# Tuning a nanobody against a Weeksellaceae DRBM domain-containing protein

Our target is a DRBM domain-containing protein from Weeksellaceae.

Here is the target sequence: MVADIEQLKQTIQAKGFRVEHYESPMQFNIIVQTKTGDHCFGEIFTGCNVNERIIIKNRACEKLKELIKQN

And here is our starting nanobody, numbered sequentially along the chain: QVQLQESGGGLVQAGGSLRLSCAGSGRTFSLYNIAWFRQAPGKEREFVSSISSSGRATVYRDSVKGRFTIARDNAANAVYLQMNSLKPEDTAVYYCAAWNPADTTLYWGQGTQVTVSS

The two are predicted to dock like this:
Amino acid sequence: MVADIEQLKQTIQAKGFRVEHYESPMQFNIIVQTKTGDHCFGEIFTGCNVNERIIIKNRACEKLKELIKQN
Amino acid sequence: QVQLQESGGGLVQAGGSLRLSCAGSGRTFSLYNIAWFRQAPGKEREFVSSISSSGRATVYRDSVKGRFTIARDNAANAVYLQMNSLKPEDTAVYYCAAWNPADTTLYWGQGTQVTVSS
Repeated sequence: MVADIEQLKQTIQAKGFRVEHYESPMQFNIIVQTKTGDHCFGEIFTGCNVNERIIIKNRACEKLKELIKQN
Repeated sequence: QVQLQESGGGLVQAGGSLRLSCAGSGRTFSLYNIAWFRQAPGKEREFVSSISSSGRATVYRDSVKGRFTIARDNAANAVYLQMNSLKPEDTAVYYCAAWNPADTTLYWGQGTQVTVSS
């Protein structure tokens, strides 16, 4: 699931959309610029344990897959 | 839907301070995470700092840690960026942006100019 993020970014970029990826111990956020507007997928996670961070990242990946299907 | 307006930019000498404000409209402003971005002429937009909707979590780009502080006042529908020890390389238009997990649309303000002279 999390290992798919680079493939998802490549797919989005191939559709002509701009992607910004912000990842550190403190956050995981992907910004995608589409023709209908910008979207941000992810969260700020100071204080989250490792399992919570994995859940957040997996949810972001699922929403990115949904964005790809809609565009 | 949320609308954002930045203020507090201006001209300041290196070593000085400015406080930027991001004023939000709408009843749900407190549900949004807020980030500051900046863009200098001829450069790509870059992340500066962010704060969670509750105000409990903050993130800073490494180059501003210790100099900039982000805070929010949800009763006032505002987020602030206190910028101390300003350097010429901090010169940019500063934008605030808002998002949350339920509404992934990224809402942008209009920007406020910060100019740091040497």

Every structure and binding outcome I describe is a computational prediction, with nothing measured.

## Trial 1

We begin with two mutations in the binder, Val59→Tyr and Thr104→Met. Val59, in CDR2, rests against target Met26 and Gln27. Thr104, in CDR3, sits along a target strand, where it hydrogen-bonds to His39, pairs backbones with Cys40 and touches Phe41.

By the model's reckoning, this variant is a far weaker binder than the start, which remains our working design. No reliable bound arrangement emerges. Both new side chains are larger, so I suspect crowding at one site or both.

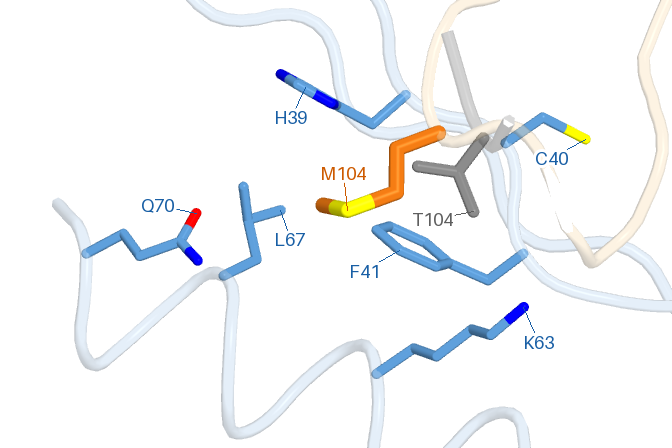
Thr104→Met near target His39, Cys40 and Phe41, with the old side chain gray, the new one orange and target residues blue. Each close-up shows one of several predicted models, with close polar atoms joined by dashes; the text counts only contacts that most of the models share.

## Trial 2

Next come Thr104→Gln and Leu106→Ser, both in CDR3. Thr104 holds target His39 through Phe41. Leu106 nestles against target Ile31, Asp38, His39 and Cys40, sharing a backbone hydrogen bond with Asp38.

Against the working design, the pair is predicted to leave us a much poorer binder, with no dependable placement. Serine probably cannot cover the surface that leucine does, though glutamine may share the blame.

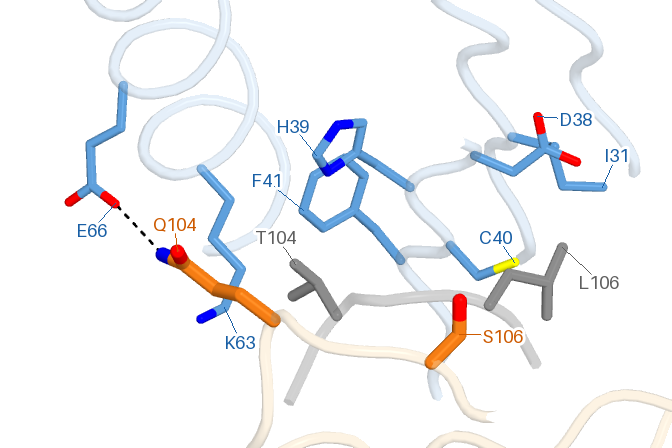
Thr104→Gln and Leu106→Ser beside target Ile31 and Asp38 through Phe41.

## Trial 3

Now take Ser52→Met and Pro101→Asp. Ser52, in CDR2, only grazes target Ile44. Pro101, in CDR3, lies against target Glu43, and its backbone hydrogen-bonds to target Lys63.

The way I read the prediction, this is a large loss for binding. The complex is too uncertain to inspect, but aspartate would put a negative charge beside a glutamate while removing proline's stiffness. I cannot separate that from the methionine's effect.

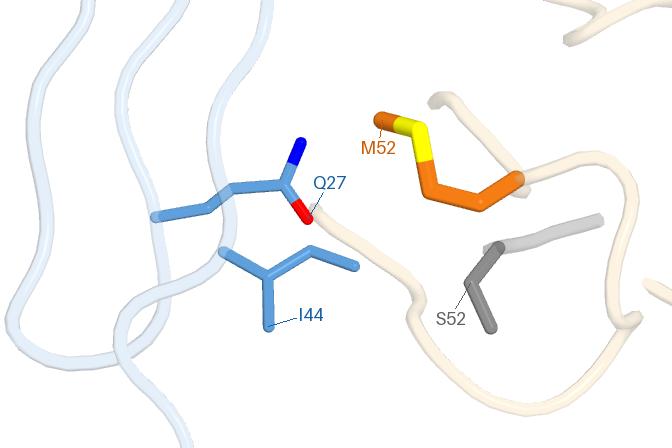
Ser52→Met with target Gln27 and Ile44.

## Trial 4

Here we combine Trp99→Tyr with Thr104→Leu. Trp99, in CDR3, spreads over target Asn29, Cys40 and Ile44 and hydrogen-bonds to the backbone of Gly42. Thr104 has its hydrogen bond to target His39.

In predicted binding, variant versus working design, the advantage goes to the working design by a wide margin. The model finds no convincing fit. Tyrosine may cover too little of the target's sheet, and leucine has no hydroxyl to offer the histidine.

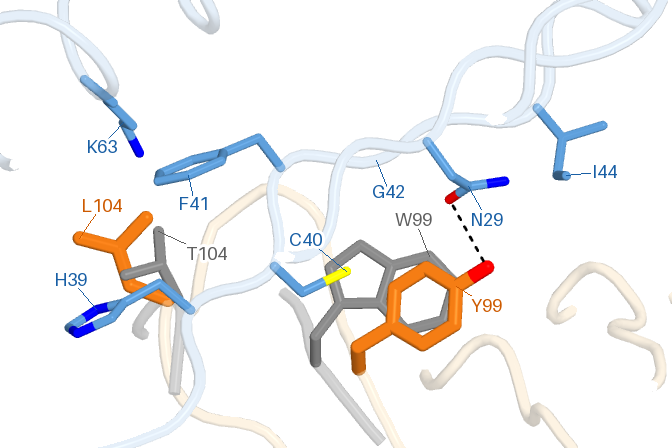
Trp99→Tyr and Thr104→Leu among target Asn29, His39, Cys40, Gly42 and Ile44.

## Trial 5

This time Trp99→Tyr comes with Asn33→Asp, in CDR1. Asn33 hydrogen-bonds to target Glu43 and, like Trp99, leans on target Ile44.

The computed effect is strongly unfavorable for binding, and there are no trustworthy new contacts to describe. Aspartate replaces a hydrogen-bond donor with an acid facing another acid, which plausibly adds repulsion to any cost of losing the tryptophan.

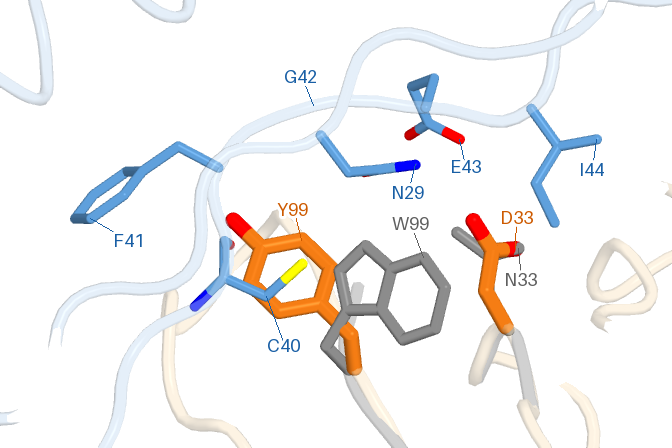
Trp99→Tyr and Asn33→Asp, overlaid on the working design's pose, with target Asn29, Cys40, Glu43 and Ile44.

## Trial 6

Consider Thr104→Tyr and Leu106→Tyr. These are the binder positions that pair backbones with target Cys40 and Asp38, respectively.

Given both tyrosines, the variant is expected to fall far short of the working design in binding the target. Its position on the target is unresolved. Backbone pairing needs a close approach, and my guess is that one or both rings get in the way.

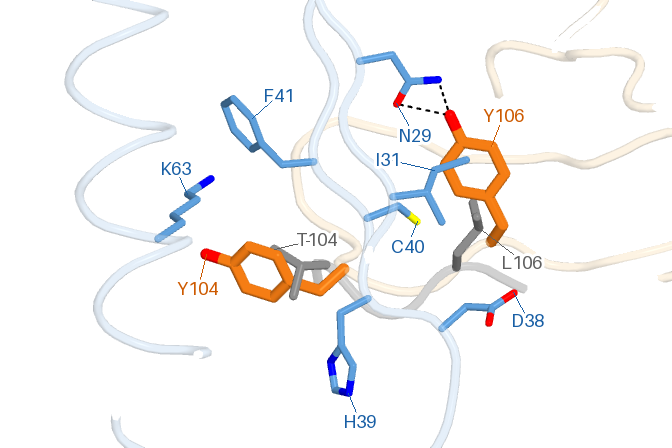
Thr104→Tyr and Leu106→Tyr along target Ile31 and Asp38 through Phe41.

## Trial 7

Over in CDR2, we have Ala57→Val and Thr58→Ile. Ala57 sits against target Thr46, while Thr58 just brushes target Met26.

By the model's reckoning, this is a much weaker binder than the working design, and it cannot be placed with confidence. Added bulk at binder position 57, or a shifted loop, could be responsible, but the old contacts hardly explain so large a drop.

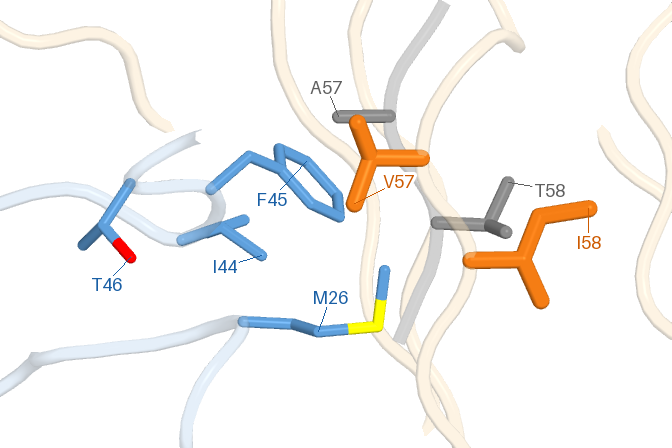
Ala57→Val and Thr58→Ile near target Met26, Ile44, Phe45 and Thr46.

## Trial 8

Back in CDR3, the mutations are Asn100→Arg and Leu106→Ile. Asn100 has no consistent partner on the target, whereas Leu106 covers target Ile31 and Asp38 through Cys40.

Against the working design, these changes are predicted to make a far poorer binder, without a settled complex. Isoleucine branches closer to the backbone than leucine and may fit differently. Equally, the arginine could disturb the loop.

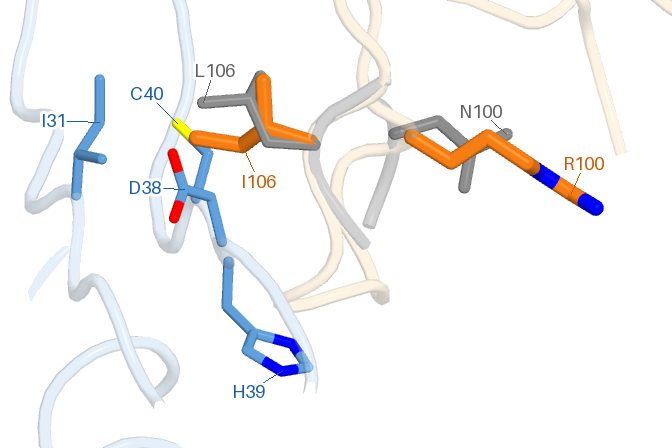
Leu106→Ile and Asn100→Arg, superimposed on the working design's pose, with target Ile31 and Asp38 through Cys40.

## Trial 9

Let's look at Asn33→His with Ile51→Val. Asn33 engages target Glu43 and Ile44, and Ile51, in CDR2, skims that same Ile44.

As I see the prediction, this is a loss for binding. His33 keeps both contacts, and Val51 stays marginal. Elsewhere, binder Ser50 gains a hydrogen bond to target Gln27, while binder Trp99 loses its bond to target Gly42. The larger histidine may nudge its neighbors, but that exchange does not clearly explain the result.

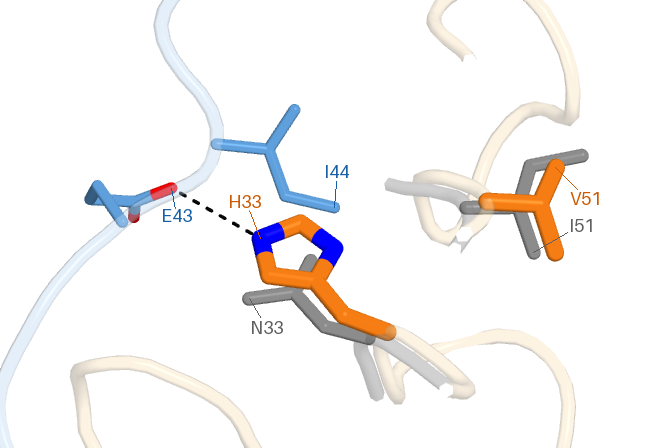
Asn33→His and Ile51→Val beside target Glu43 and Ile44.

## Trial 10

Now we pair Ser50→Tyr with Leu106→Asn. Ser50, in CDR2, touches target Ile44, and Leu106 lies over the patch around target Ile31 and Cys40.

Set this variant against the working design, and the predicted binding advantage lies heavily with the working design. No credible pose comes back. I suspect that tyrosine overfills a tight space, that asparagine is too polar for leucine's patch, or both.

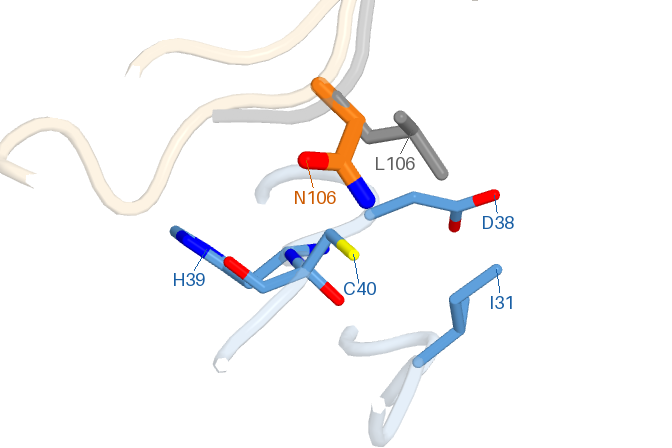
Leu106→Asn, laid onto the working design's pose, with target Ile31 and Asp38 through Cys40.

## Trial 11

Here are Ser50→Gly and Thr105→Tyr. Ser50 meets target Ile44, while Thr105, in CDR3, makes only glancing contact with target Asp38 and His39.

The modelled effect is favorable for binding, and this becomes our working design. Tyr105 settles against target Gly37, and Gly50 scarcely reaches Ile44. Binder Ala57 and Val59 pick up target Phe45 and Ile44, respectively, although binder Asn33 loses Ile44 and binder Pro101 loses its bond to target Lys63. Perhaps glycine lets CDR2 move closer while tyrosine adds surface; either could account for the gain.

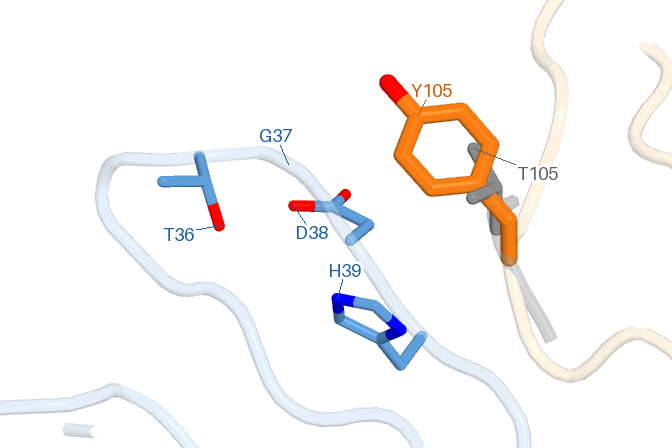
Thr105→Tyr alongside target Thr36, Gly37, Asp38 and His39.

## Trial 12

On that background, we try Ile51→Val and Ala102→Pro. Ile51 is at the fringe of target Ile44, and Ala102, in CDR3, makes no lasting target contact.

Given these mutations, the variant is expected to surpass the working design in binding, so both go forward. Val51 remains peripheral, but the Pro102 backbone hydrogen-bonds to target Lys63. Binder Thr104 gains packing and a hydrogen bond with target His39, and binder Phe47 reaches target Gln27, while binder Ala57 and Trp99 give up some contacts.

Proline may steady the loop. The valine has now appeared in both a loss and a gain, so its own contribution is unclear.

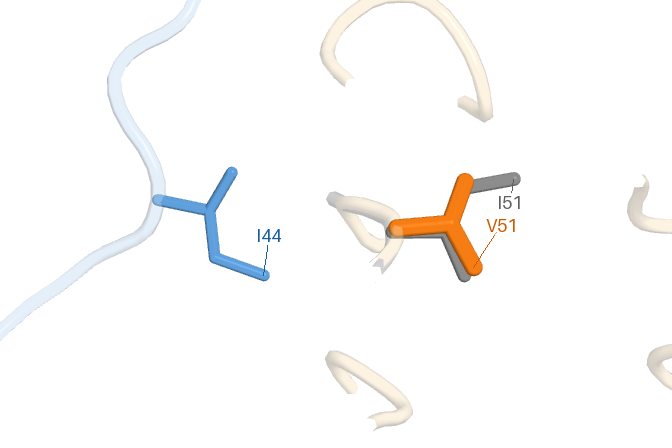
Ile51→Val next to target Ile44.

## Trial 13

Next are Ala57→Ile and Thr104→Tyr. Ala57 touches target Thr46, and Thr104 grips the target strand from His39 to Phe41.

The model reckons this a far weaker binder than the working design and offers no firm placement. Both positions have been enlarged before, with other partners and similar results. That suggests limited room, without telling us which site objects.

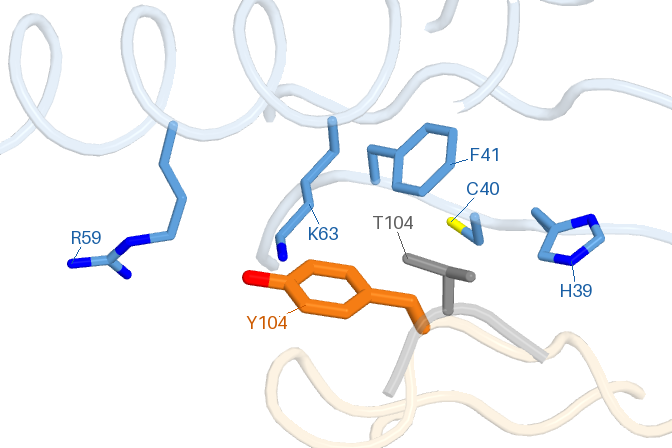
Thr104→Tyr with target His39, Cys40, Phe41, Arg59 and Lys63.

## Trial 14

Take Ile34→Leu with Thr104→Asn. Ile34, in CDR1, hardly reaches target Ile44. Thr104 both presses against and hydrogen-bonds to target His39, besides contacting Cys40 and Phe41.

Against the working design, the pair is predicted to give a much poorer binder. Here we can inspect the contacts. Asn104 keeps the backbone pairing with target Cys40 and touches Phe41 and Lys63, but lets go of His39. Leu34 stays marginal, and binder Tyr105 picks up target Gly37. Losing the histidine seems the likeliest cost, although leucine could also alter the nanobody's core.

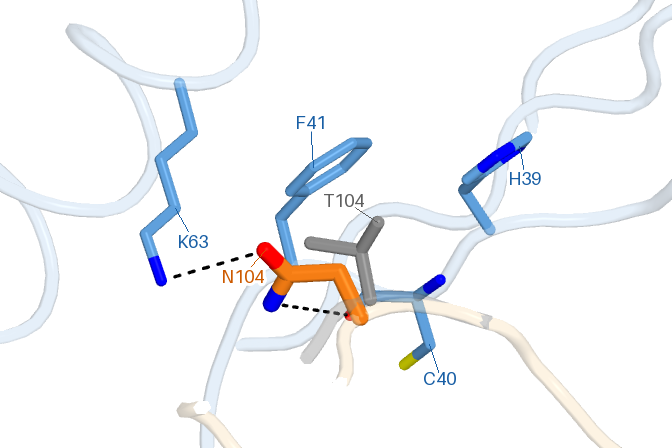
Thr104→Asn among target His39, Cys40, Phe41 and Lys63.

## Trial 15

Now consider Ser52→His and Leu106→Met. In the working design, Ser52 rests on target Ile44, and Leu106 still covers target Ile31 and Asp38 through Cys40.

The way I see it, the prediction is a gain for binding, and both mutations join the working design. His52 spans target Ile44 and Thr46, while Met106 preserves all of leucine's contacts, including the backbone bond. Binder Thr104 adds packing against target Cys40, and binder Trp99 loses its bond to target Gly42, so that bond appears dispensable. Histidine's reach or methionine's flexible, nonpolar chain could each explain the benefit.

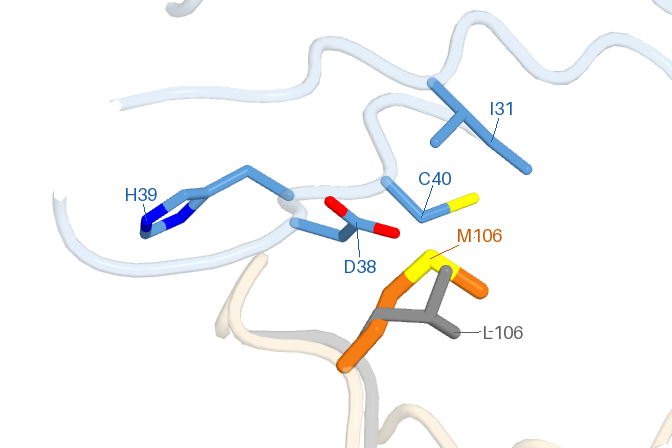
Leu106→Met against target Ile31, Asp38, His39 and Cys40.

## Trial 16

We turn to Ser54→Pro and Thr104→Ala. Ser54, in CDR2, lightly brushes target Thr46, and Thr104 lies against target His39, Cys40 and Phe41.

Between variant and working design, the computed binding advantage belongs overwhelmingly to the working design. The variant has no well-defined pose. Alanine lacks threonine's hydroxyl and branching, so being small may not be enough here, though proline could also distort CDR2.

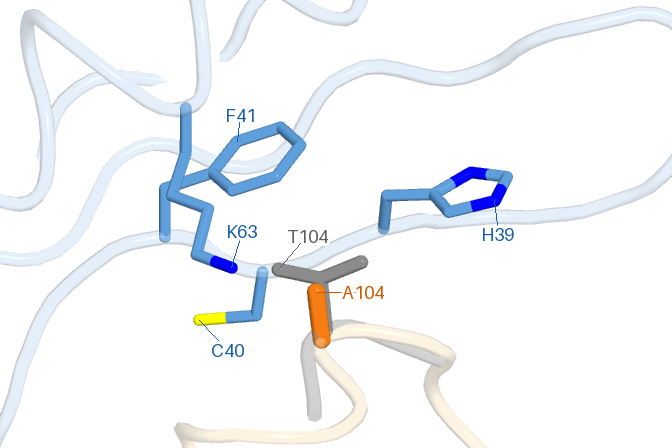
Thr104→Ala near target His39, Cys40, Phe41 and Lys63.

## Trial 17

Here the mutations are Val59→Tyr and Met106→Trp. Val59 contacts target Met26, Gln27 and Ile44, and Met106 lies across target Ile31 and Asp38 through Cys40.

The predicted effect is sharply unfavorable for binding, so the working design stands. Without a reliable complex, I can only infer that a large ring is hard to accommodate at one or both sites.

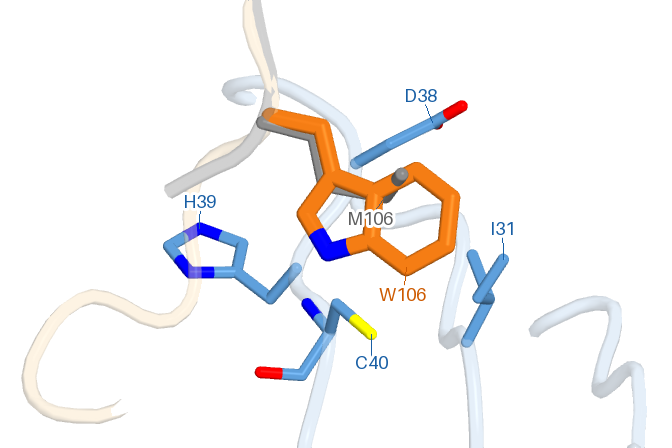
Met106→Trp, overlaid on the working design's pose, with target Ile31 and Asp38 through Cys40.

## What this target wants

The best design overall is this one: QVQLQESGGGLVQAGGSLRLSCAGSGRTFSLYNIAWFRQAPGKEREFVSGVHSSGRATVYRDSVKGRFTIARDNAANAVYLQMNSLKPEDTAVYYCAAWNPPDTYMYWGQGTQVTVSS

It carries Ser50→Gly, Ile51→Val, Ser52→His, Ala102→Pro, Thr105→Tyr and Leu106→Met. It is predicted to bind far better than the start, and the model is confident about its interface.

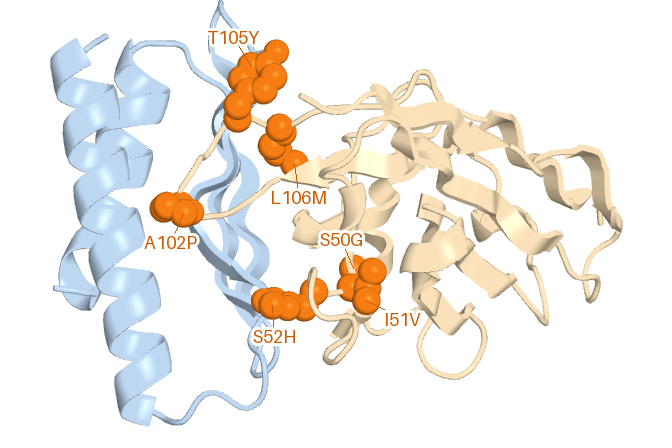
The whole final complex, with the target pale blue, the binder pale orange and side chains that differ from the start as orange spheres.

The predictions favor a CDR3 that pairs backbones with target Asp38 and Cys40. At binder position 104 they favor threonine, compact and able to hydrogen-bond to target His39; every variant replacing it fares far worse. At 106 they favor nonpolar methionine or leucine, reaching target Ile31. Between them, Tyr105 ends up against target His39. Binder Trp99 supplies a broad ring over target Cys40 and Ile44, while neutral Asn33 and Pro101 face target Glu43. Binder Pro102 may chiefly shape the loop, since its bond to target Lys63 is not among the final contacts.

In CDR2, the favored arrangement is small residues at 50 and 57, with His52 reaching target Ile44 and Thr46, and compact Val59 against target Met26, Gln27 and Ile44. The framework contributes too, though no trial tests it: binder Phe37 and Phe47 meet target Tyr22, binder Arg45 forms salt bridges with target Glu20 and Asp38, and binder Trp108 hydrogen-bonds to that same aspartate.

Because the mutations all come in pairs, each preference is an inference. With that caution, the predictions steer us away from acids facing target Glu43, from added bulk at binder positions 50, 57 and 59, from polar, aromatic or beta-branched side chains at 106, and from giving up Trp99 or Thr104.